A leucine near the C-terminus of the target, DNA polymerase subunit beta from Cyanobacteriota, lay amid side chains from the starting nanobody's CDR1, CDR3 and framework. All structures and binding outcomes here were computed, and none was measured.

Target sequence: MTTEISDRTSNESHYRQIYHRLGTTPEQLAQFCQRWQIVELSLFGSILRDDFNMNSDVDLLVTFKPNHSWGLEFIQMREQLSTLFNRPVDLMTRQSIINSPNILRRENILDSAEVIYVQKLEFILSQES

Starting nanobody: QVQLQESGGGLVQAGGSLRLSCAASGSTSGILQMGWYRQAPGKEREFVAAIVLRGVPDYRDSVKGRFTISRDNAKNTVYLQMNSLKPEDTAVYYCAALSRTGDDYTVYWGQGTQVTVSS

Predicted complex (target, then binder):
């Protein structure tokens, strides 16, 4: 799926490259995010840079709907994403990074992260679970 | 912290067109998605269209092919181009924005703009 932004050609190429690197489609990723109550998913790390390669992990920053907390299920979520991307996944919540005492790491991650999925407003407004 | 200002509503005959605008101001850096909802008298508010940063536009089925949502990131403004309007499109149209606020999310609403389609 492509983003409808005023500079469609440039954004389409960027999205195409990202999803090519991820090895999945926007539809498959959206279905995953809906199943896991994800409101926002962002990439950071090497996948956004030219040094990304076949040995690179996928680094993800995730936010869930309010009042959602995943205990051991977080491990299952990470493994399902690893299967979806056919790569190891490093999955971190945005809250854990915001609360990190490591200021340099916090700033580097939050400033460089690129949003790849945002849940539909309708989904967020219609459910409080 | 986010203010939304709609414009572009009005009275139009069936088959006509209108273009709605929604400008966001205030703490806009956290806005992840903007969209349009509508509410006709005696009915529940319903989704019309939304556009996410780096995402695919989404539409209510009954407006697909007739309505187009677009975004001007430089102006923090979204537009709803409404073509081939029908009397059933008559409603107050509300702009909505999903904004990240810390580790939570807030939905902001505009005041609404009336769209009336006469037969």
């Amino acid at each position: 799926m492509t983003t409808e932004i005023s500079d469609r050609t440039s954004n389409e190429s960027h999205y195409r490259q990202i999803y090519h690197r991820l090895g999945t489609t926007p539809e498959q990723l959206a279905q995953f995010c809906q199943r896991w109550q994800i409101v926002e998913l962002s990439l950071f790390g090497s996948i956004l840079r030219d040094d990304f390669n076949m040995n690179s992990d996928v680094d993800l920053l995730v936010t869930f709907k309010p009042n959602h907390s995943w205990g051991l299920e977080f491990i299952q979520m990470r493994e399902q994403l690893s299967t979806l991307f056919n790569r190891p996944v490093d999955l971190m919540t945005r809250q854990s990074i915001i609360n990190s005492p490591n200021i340099l790491r916090r700033e580097n991650i939050l400033d460089s992260a690129e949003v790849i999925y945002v849940q539909k407003l309708e989904f967020i407004l219609s459910q409080e679970s | 912290q986010v203010q939304l200002q709609e414009s572009g509503g009005g009275l139009v005959q069936a088959g006509g067109s209108l273009r709605l605008s929604c400008a966001a101001s205030g703490s806009t850096s956290g806005i992840l998605q903007m969209g349009w909802y509508r509410q006709a008298p005696g009915k529940e508010r319903e989704f019309v269209a939304a556009i996410v940063l780096r995402g695919v536009p989404d539409y209510r089925d009954s407006v697909k092919g007739r309505f187009t949502i677009s975004r001007d990131n430089a102006k923090n403004t979204v537009y709803l181009q409404m073509n081939s309007l029908k009397p059933e499109d008559t409603a107050v149209y509300y702009c909505a924005a999903l904004s990240r606020t810390g580790d939570d999310y807030t939905v902001y609403w505009g005041q609404g703009t009336q769209v009336t389609v006469s037969s």

Numbering ran sequentially along each chain, not by an antibody scheme. Each design mutated the baseline, the best nanobody up to that point.

The first design was P57K/V107Y. P57 in CDR2 had no steady target contact, while V107 in CDR3 rested against that leucine, target L121, and nearby L125. Predicted binding was reduced, and no reliable pose emerged. Tyrosine may have been too bulky beside the leucines, though neither mutation was tested alone.

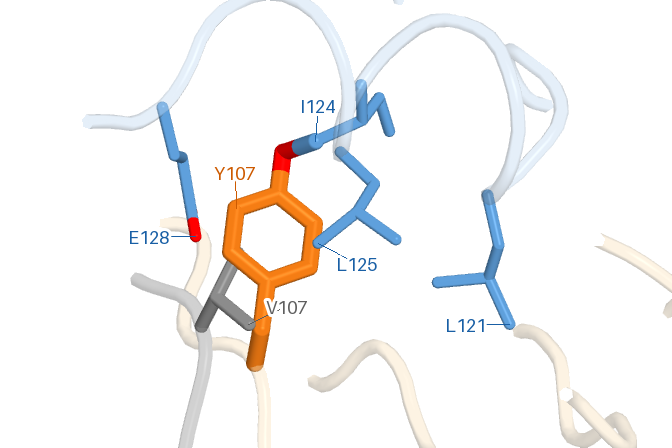
V107Y beside target L121, I124 and L125, with the old side chain gray, the new one orange and target residues blue. These views use one predicted model apiece and draw its polar contacts as dashes; the description keeps to bonds found in a majority of the models.

P57E/R100G changed the same proline along with CDR3's R100, which formed a salt bridge with target E40 and lay against target R94 despite their like charges. The pair was predicted to be severely damaging. The nanobody could not be placed with confidence, plausibly because glycine had no side chain to offer E40.

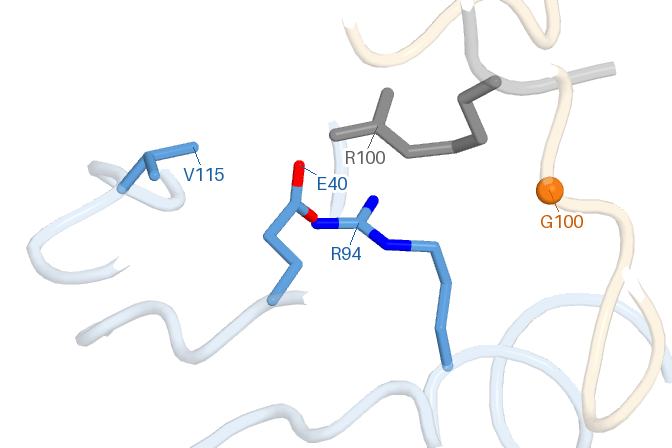
R100G with target E40, R94 and V115.

Q33M/V52D altered CDR1's Q33, which touched target L121 and hydrogen-bonded to the backbone of Q119 and L121, and CDR2's V52, which touched target V118. Predicted binding was essentially unchanged, so the baseline stayed. In a shifted pose, M33 met target V118 and L121, while D52 only grazed V118. Binder L53 and R54 gained contacts with target V115 and I116, perhaps offsetting the polar bonds lost by binder Y37 and D58.

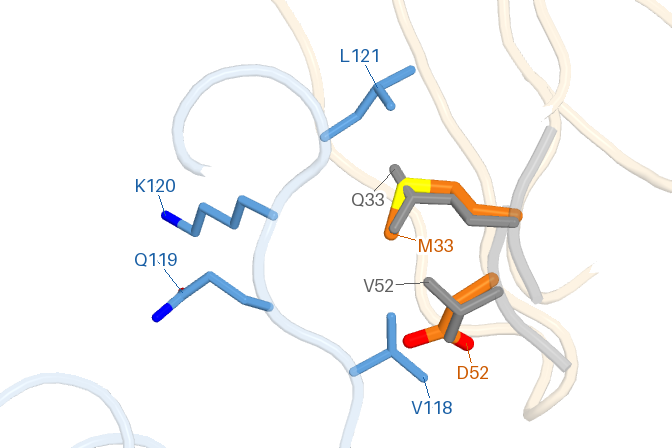
Q33M/V52D with target V118, Q119, K120 and L121.

Q33M alone replaced the glutamine that bonded to the target backbone. The modelled interface deteriorated. The pose moved, and methionine reached target V118 and L121 but could not reproduce the amide's hydrogen bonds, the likely cost. By comparison, V52D appeared to have compensated in the preceding design.

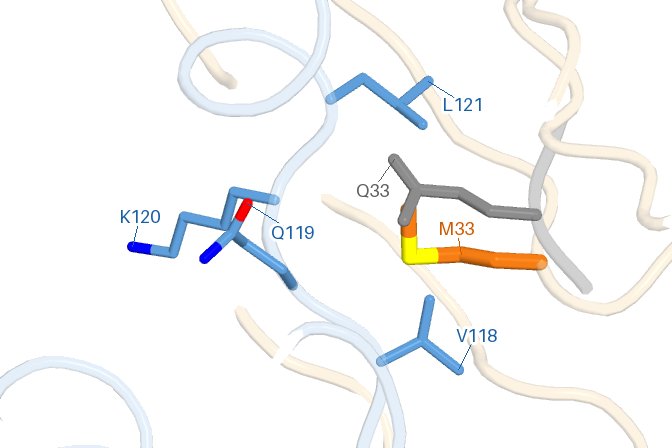
Q33M with target V118, Q119, K120 and L121.

R100G by itself removed the side chain that met target E40 and R94. Predicted binding fell sharply, with no dependable pose. This mutation was thus sufficient for a large loss, probably through the missing salt bridge and perhaps a looser CDR3.

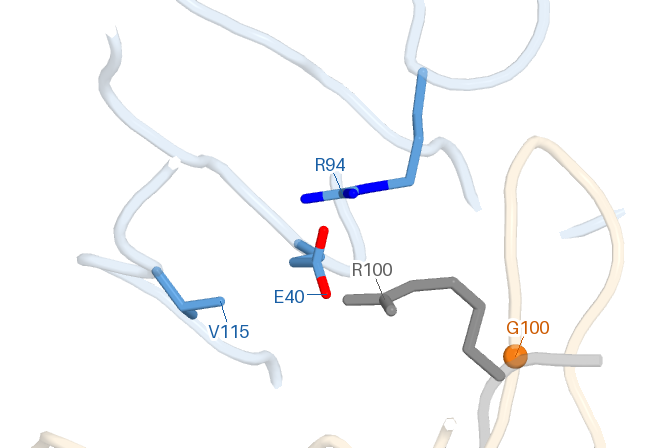
R100G near target E40, R94 and V115.

P57H/R100W put aromatic rings in place of the noncontacting proline and the arginine paired with target E40. The design was predicted to bind far more weakly, and its placement was uncertain. Bulk apparently could not stand in for a flexible, positive side chain, although H57 may have contributed.

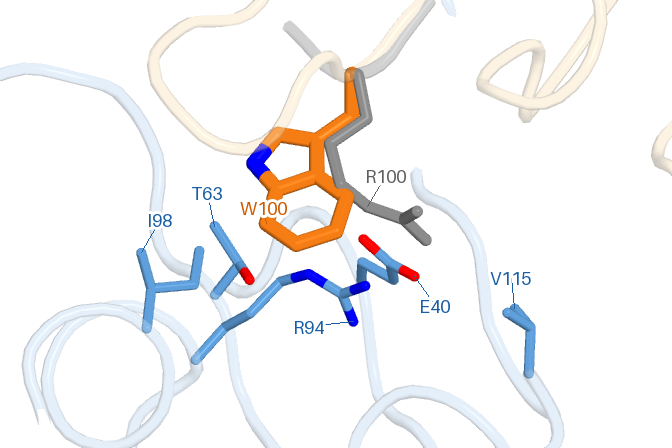
R100W laid onto the baseline pose, with target E40, T63, R94 and I98.

V52D/G102A changed the valine on target V118 and a CDR3 glycine without steady contacts. Predicted binding improved, and this became the baseline. D52 stayed against V118, and A102 brushed target Q95 and I98. As the pose shifted, binder L53 met target V115, binder R54 hydrogen-bonded to the target I116 backbone, and binder D104 reached target P66, while binder L98 left target L121. The CDR2 gains had also appeared with Q33M/V52D, suggesting that aspartate helped seat this loop along the target strand, but the credit could not be divided between the mutations.

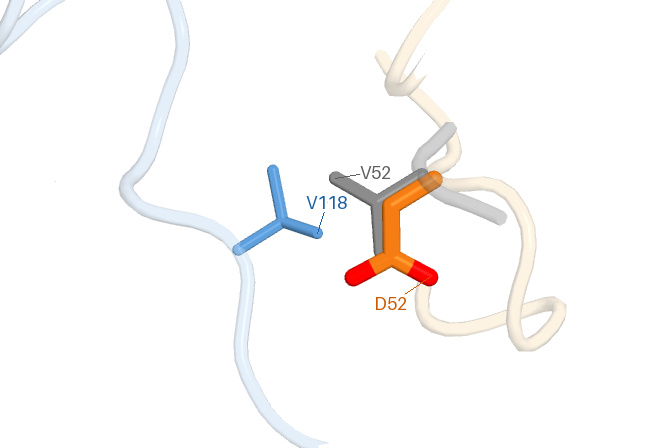
V52D beside target V118.

R54N shortened a CDR2 residue that lay across target Y15, I116 and Y117 and bonded to the I116 backbone. It was predicted to be damaging. Asparagine kept the hydrogen bond and the Y15 contact but lost the other packing, and binder L32, D103 and D104 also lost contacts. A small polar side chain probably covered this largely nonpolar patch too poorly.

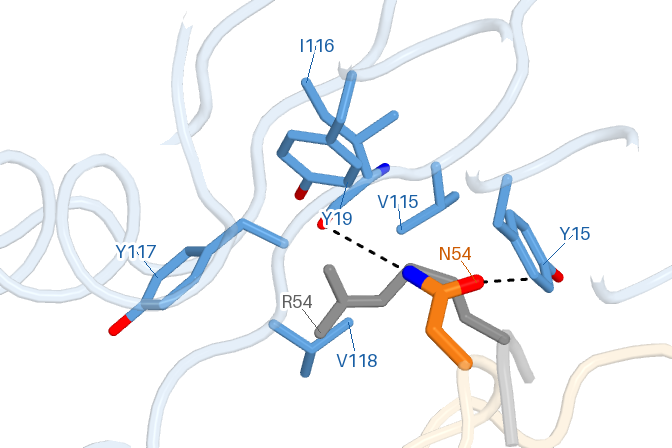
R54N with target Y15, I116 and Y117.

P57A exchanged the proline, still without a steady target partner, for alanine. The mutation was predicted to be tolerated, with no gain, and was not kept. A57 made no lasting contact either, and binder D103 lost its hydrogen bond to target Q95. The proline ring seemed dispensable.

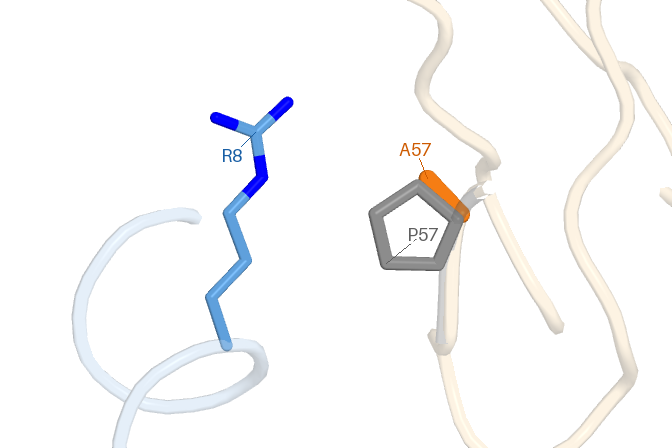
P57A with target R8.

P57I placed a larger, branched side chain at the same noncontacting position. The modelled interface improved, and I57 joined the baseline. The contacts did not explain this: isoleucine found no steady partner, and the bond from binder D103 to target Q95 again disappeared. Its branching might have favored a useful local backbone shape in a way alanine did not.

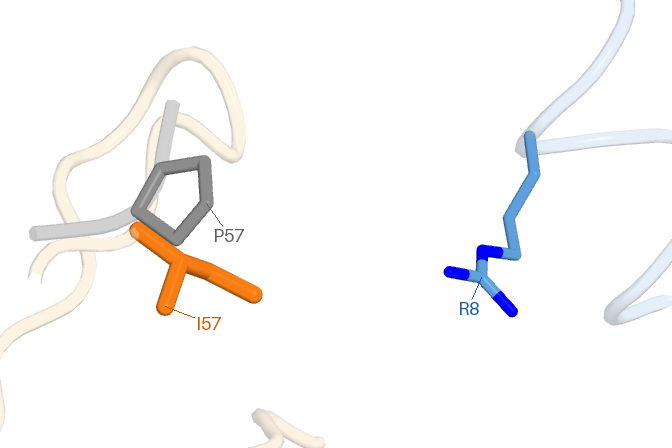
P57I with target R8.

D58Y/R100S changed two salt-bridging residues, CDR2's D58, paired with target K120, and R100, paired with target E40. Predicted binding was greatly reduced. Y58 still lay against K120 and S100 hydrogen-bonded to E40, but the pose shifted and binder Y105 lost its own bond to E40. Neutral contacts seemed poor substitutes for the charge pairs.

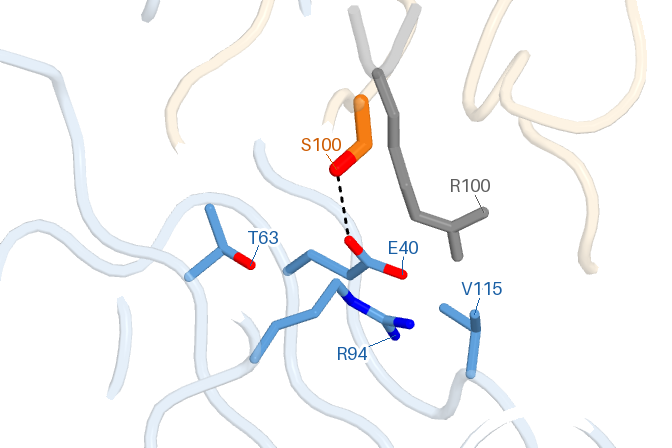
R100S with target E40, T63 and R94.

D58G removed only the carboxylate side chain facing target K120. This design was predicted to bind more weakly. Glycine made no steady contact and the other contacts held, which pointed to the lost salt bridge and packing as the cause.

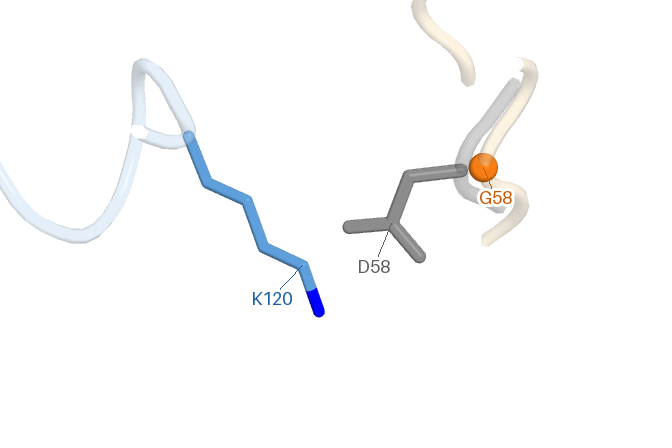
D58G beside target K120.

D58N/V107L neutralized the partner of target K120 and enlarged the valine on target L121 and L125. The modelled interface deteriorated. N58 touched K120 without a salt bridge, and L107 retained only L125. In the altered pose, binder Y37 switched its backbone hydrogen bond from target E122 to L121. Either the missing charge or a poorer fit against the helix could have been responsible.

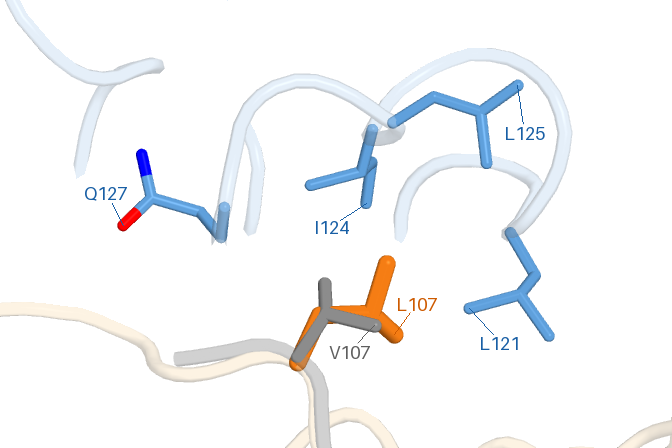
V107L with target L121, I124 and L125.

D58T/L98V replaced the aspartate paired with target K120 and the CDR3 leucine resting on target I124. A large drop in predicted binding followed. T58 scarcely reached K120, and although V98 touched target L121 and I124, binder V107 lost L121. The drop exceeded that of D58G, hinting that disturbed hydrophobic packing added to the cost of the lost charge.

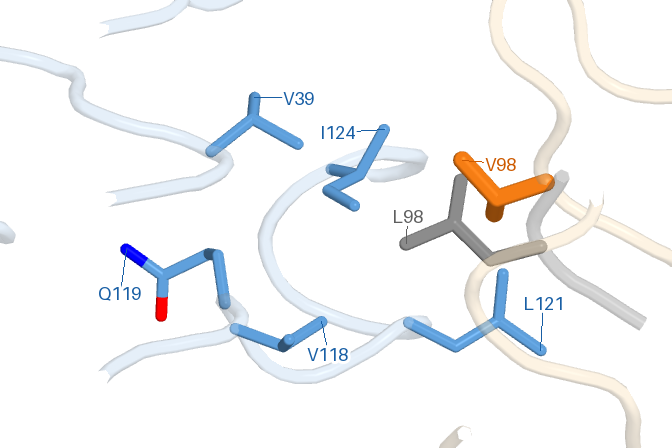
L98V with target V39, L121 and I124.

D58S/R100G put small neutral residues opposite target K120 and E40, where the salt bridges had been. It was predicted to be highly damaging, and no trustworthy pose was found. This agreed with the earlier single mutations at both positions.

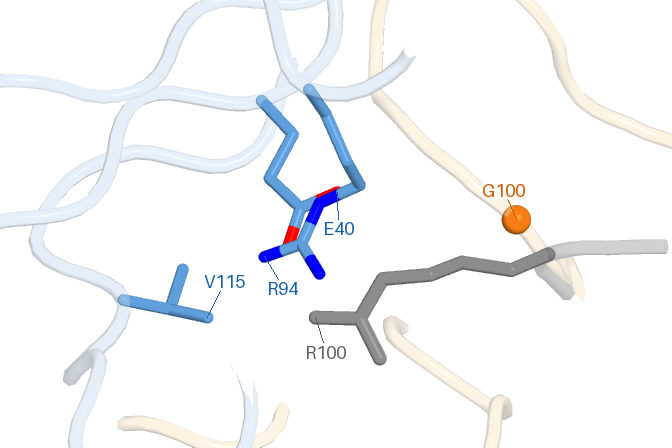
R100G laid onto the baseline pose, with target E40, R94 and V115.

L53V/R54I changed neighbors in CDR2: L53 touched target V115, while R54 spanned target Y15, I116 and Y117 and bonded to the I116 backbone. The design was predicted to bind more tightly and became the baseline. V53 kept V115. I54 lost the bond to I116 but preserved the arginine's packing and a main-chain hydrogen bond to target N11, and it added V115. Together with R54N, this suggested that nonpolar coverage mattered more here than the I116 hydrogen bond, although L53V may have shared in the gain.

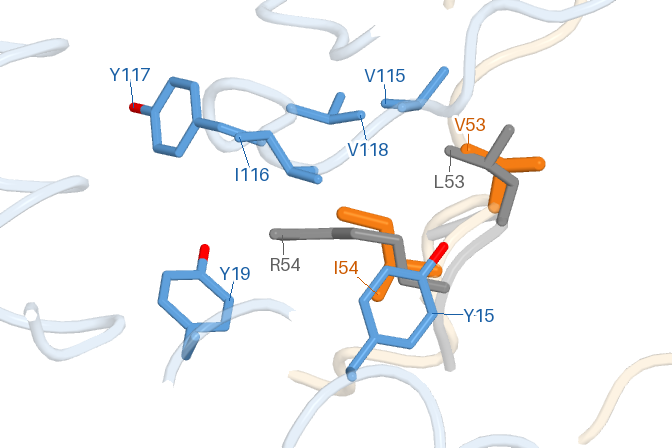
L53V/R54I with target Y15, V115, I116 and Y117.

The best design overall carried V52D/L53V/R54I/P57I/G102A. Its predicted binding was much improved over the start, and its interface was modelled with confidence.

Final nanobody: QVQLQESGGGLVQAGGSLRLSCAASGSTSGILQMGWYRQAPGKEREFVAAIDVIGVIDYRDSVKGRFTISRDNAKNTVYLQMNSLKPEDTAVYYCAALSRTADDYTVYWGQGTQVTVSS

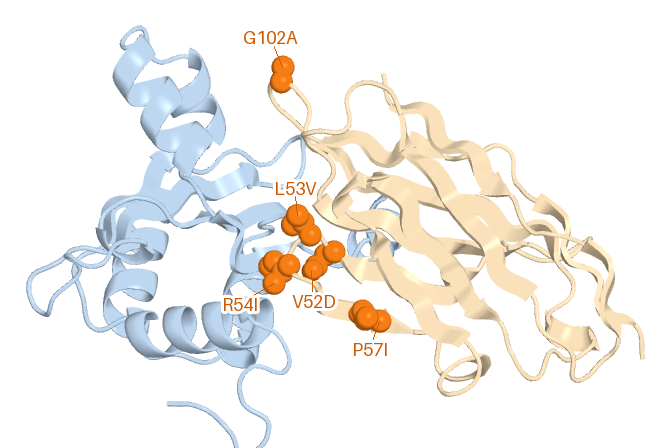
The final complex, with the target pale blue, the nanobody pale orange and side chains that differ from the start as orange spheres.

The predictions favored a binder with two complementary charges: arginine at 100 for target E40, and aspartate at 58 for target K120. Every design lacking R100 fared far worse, and every design lacking D58 also lost ground. They favored glutamine over methionine at 33, where it bonded to the target backbone. Binder Y37, L98, V107 and W109 covered the hydrophobic helix face formed by target L121, I124 and L125.

In CDR2, the preferred combination was aspartate at 52, adopted together with alanine at 102 in CDR3, and branched hydrophobic residues at 53 and 54 against target Y15 and V115 to Y117. Isoleucine at 57 helped without a steady contact. The predictions argued against neutralizing either salt bridge or placing a small polar residue at 54. They argued less firmly against resizing 98 or 107, since those positions were only changed alongside other mutations.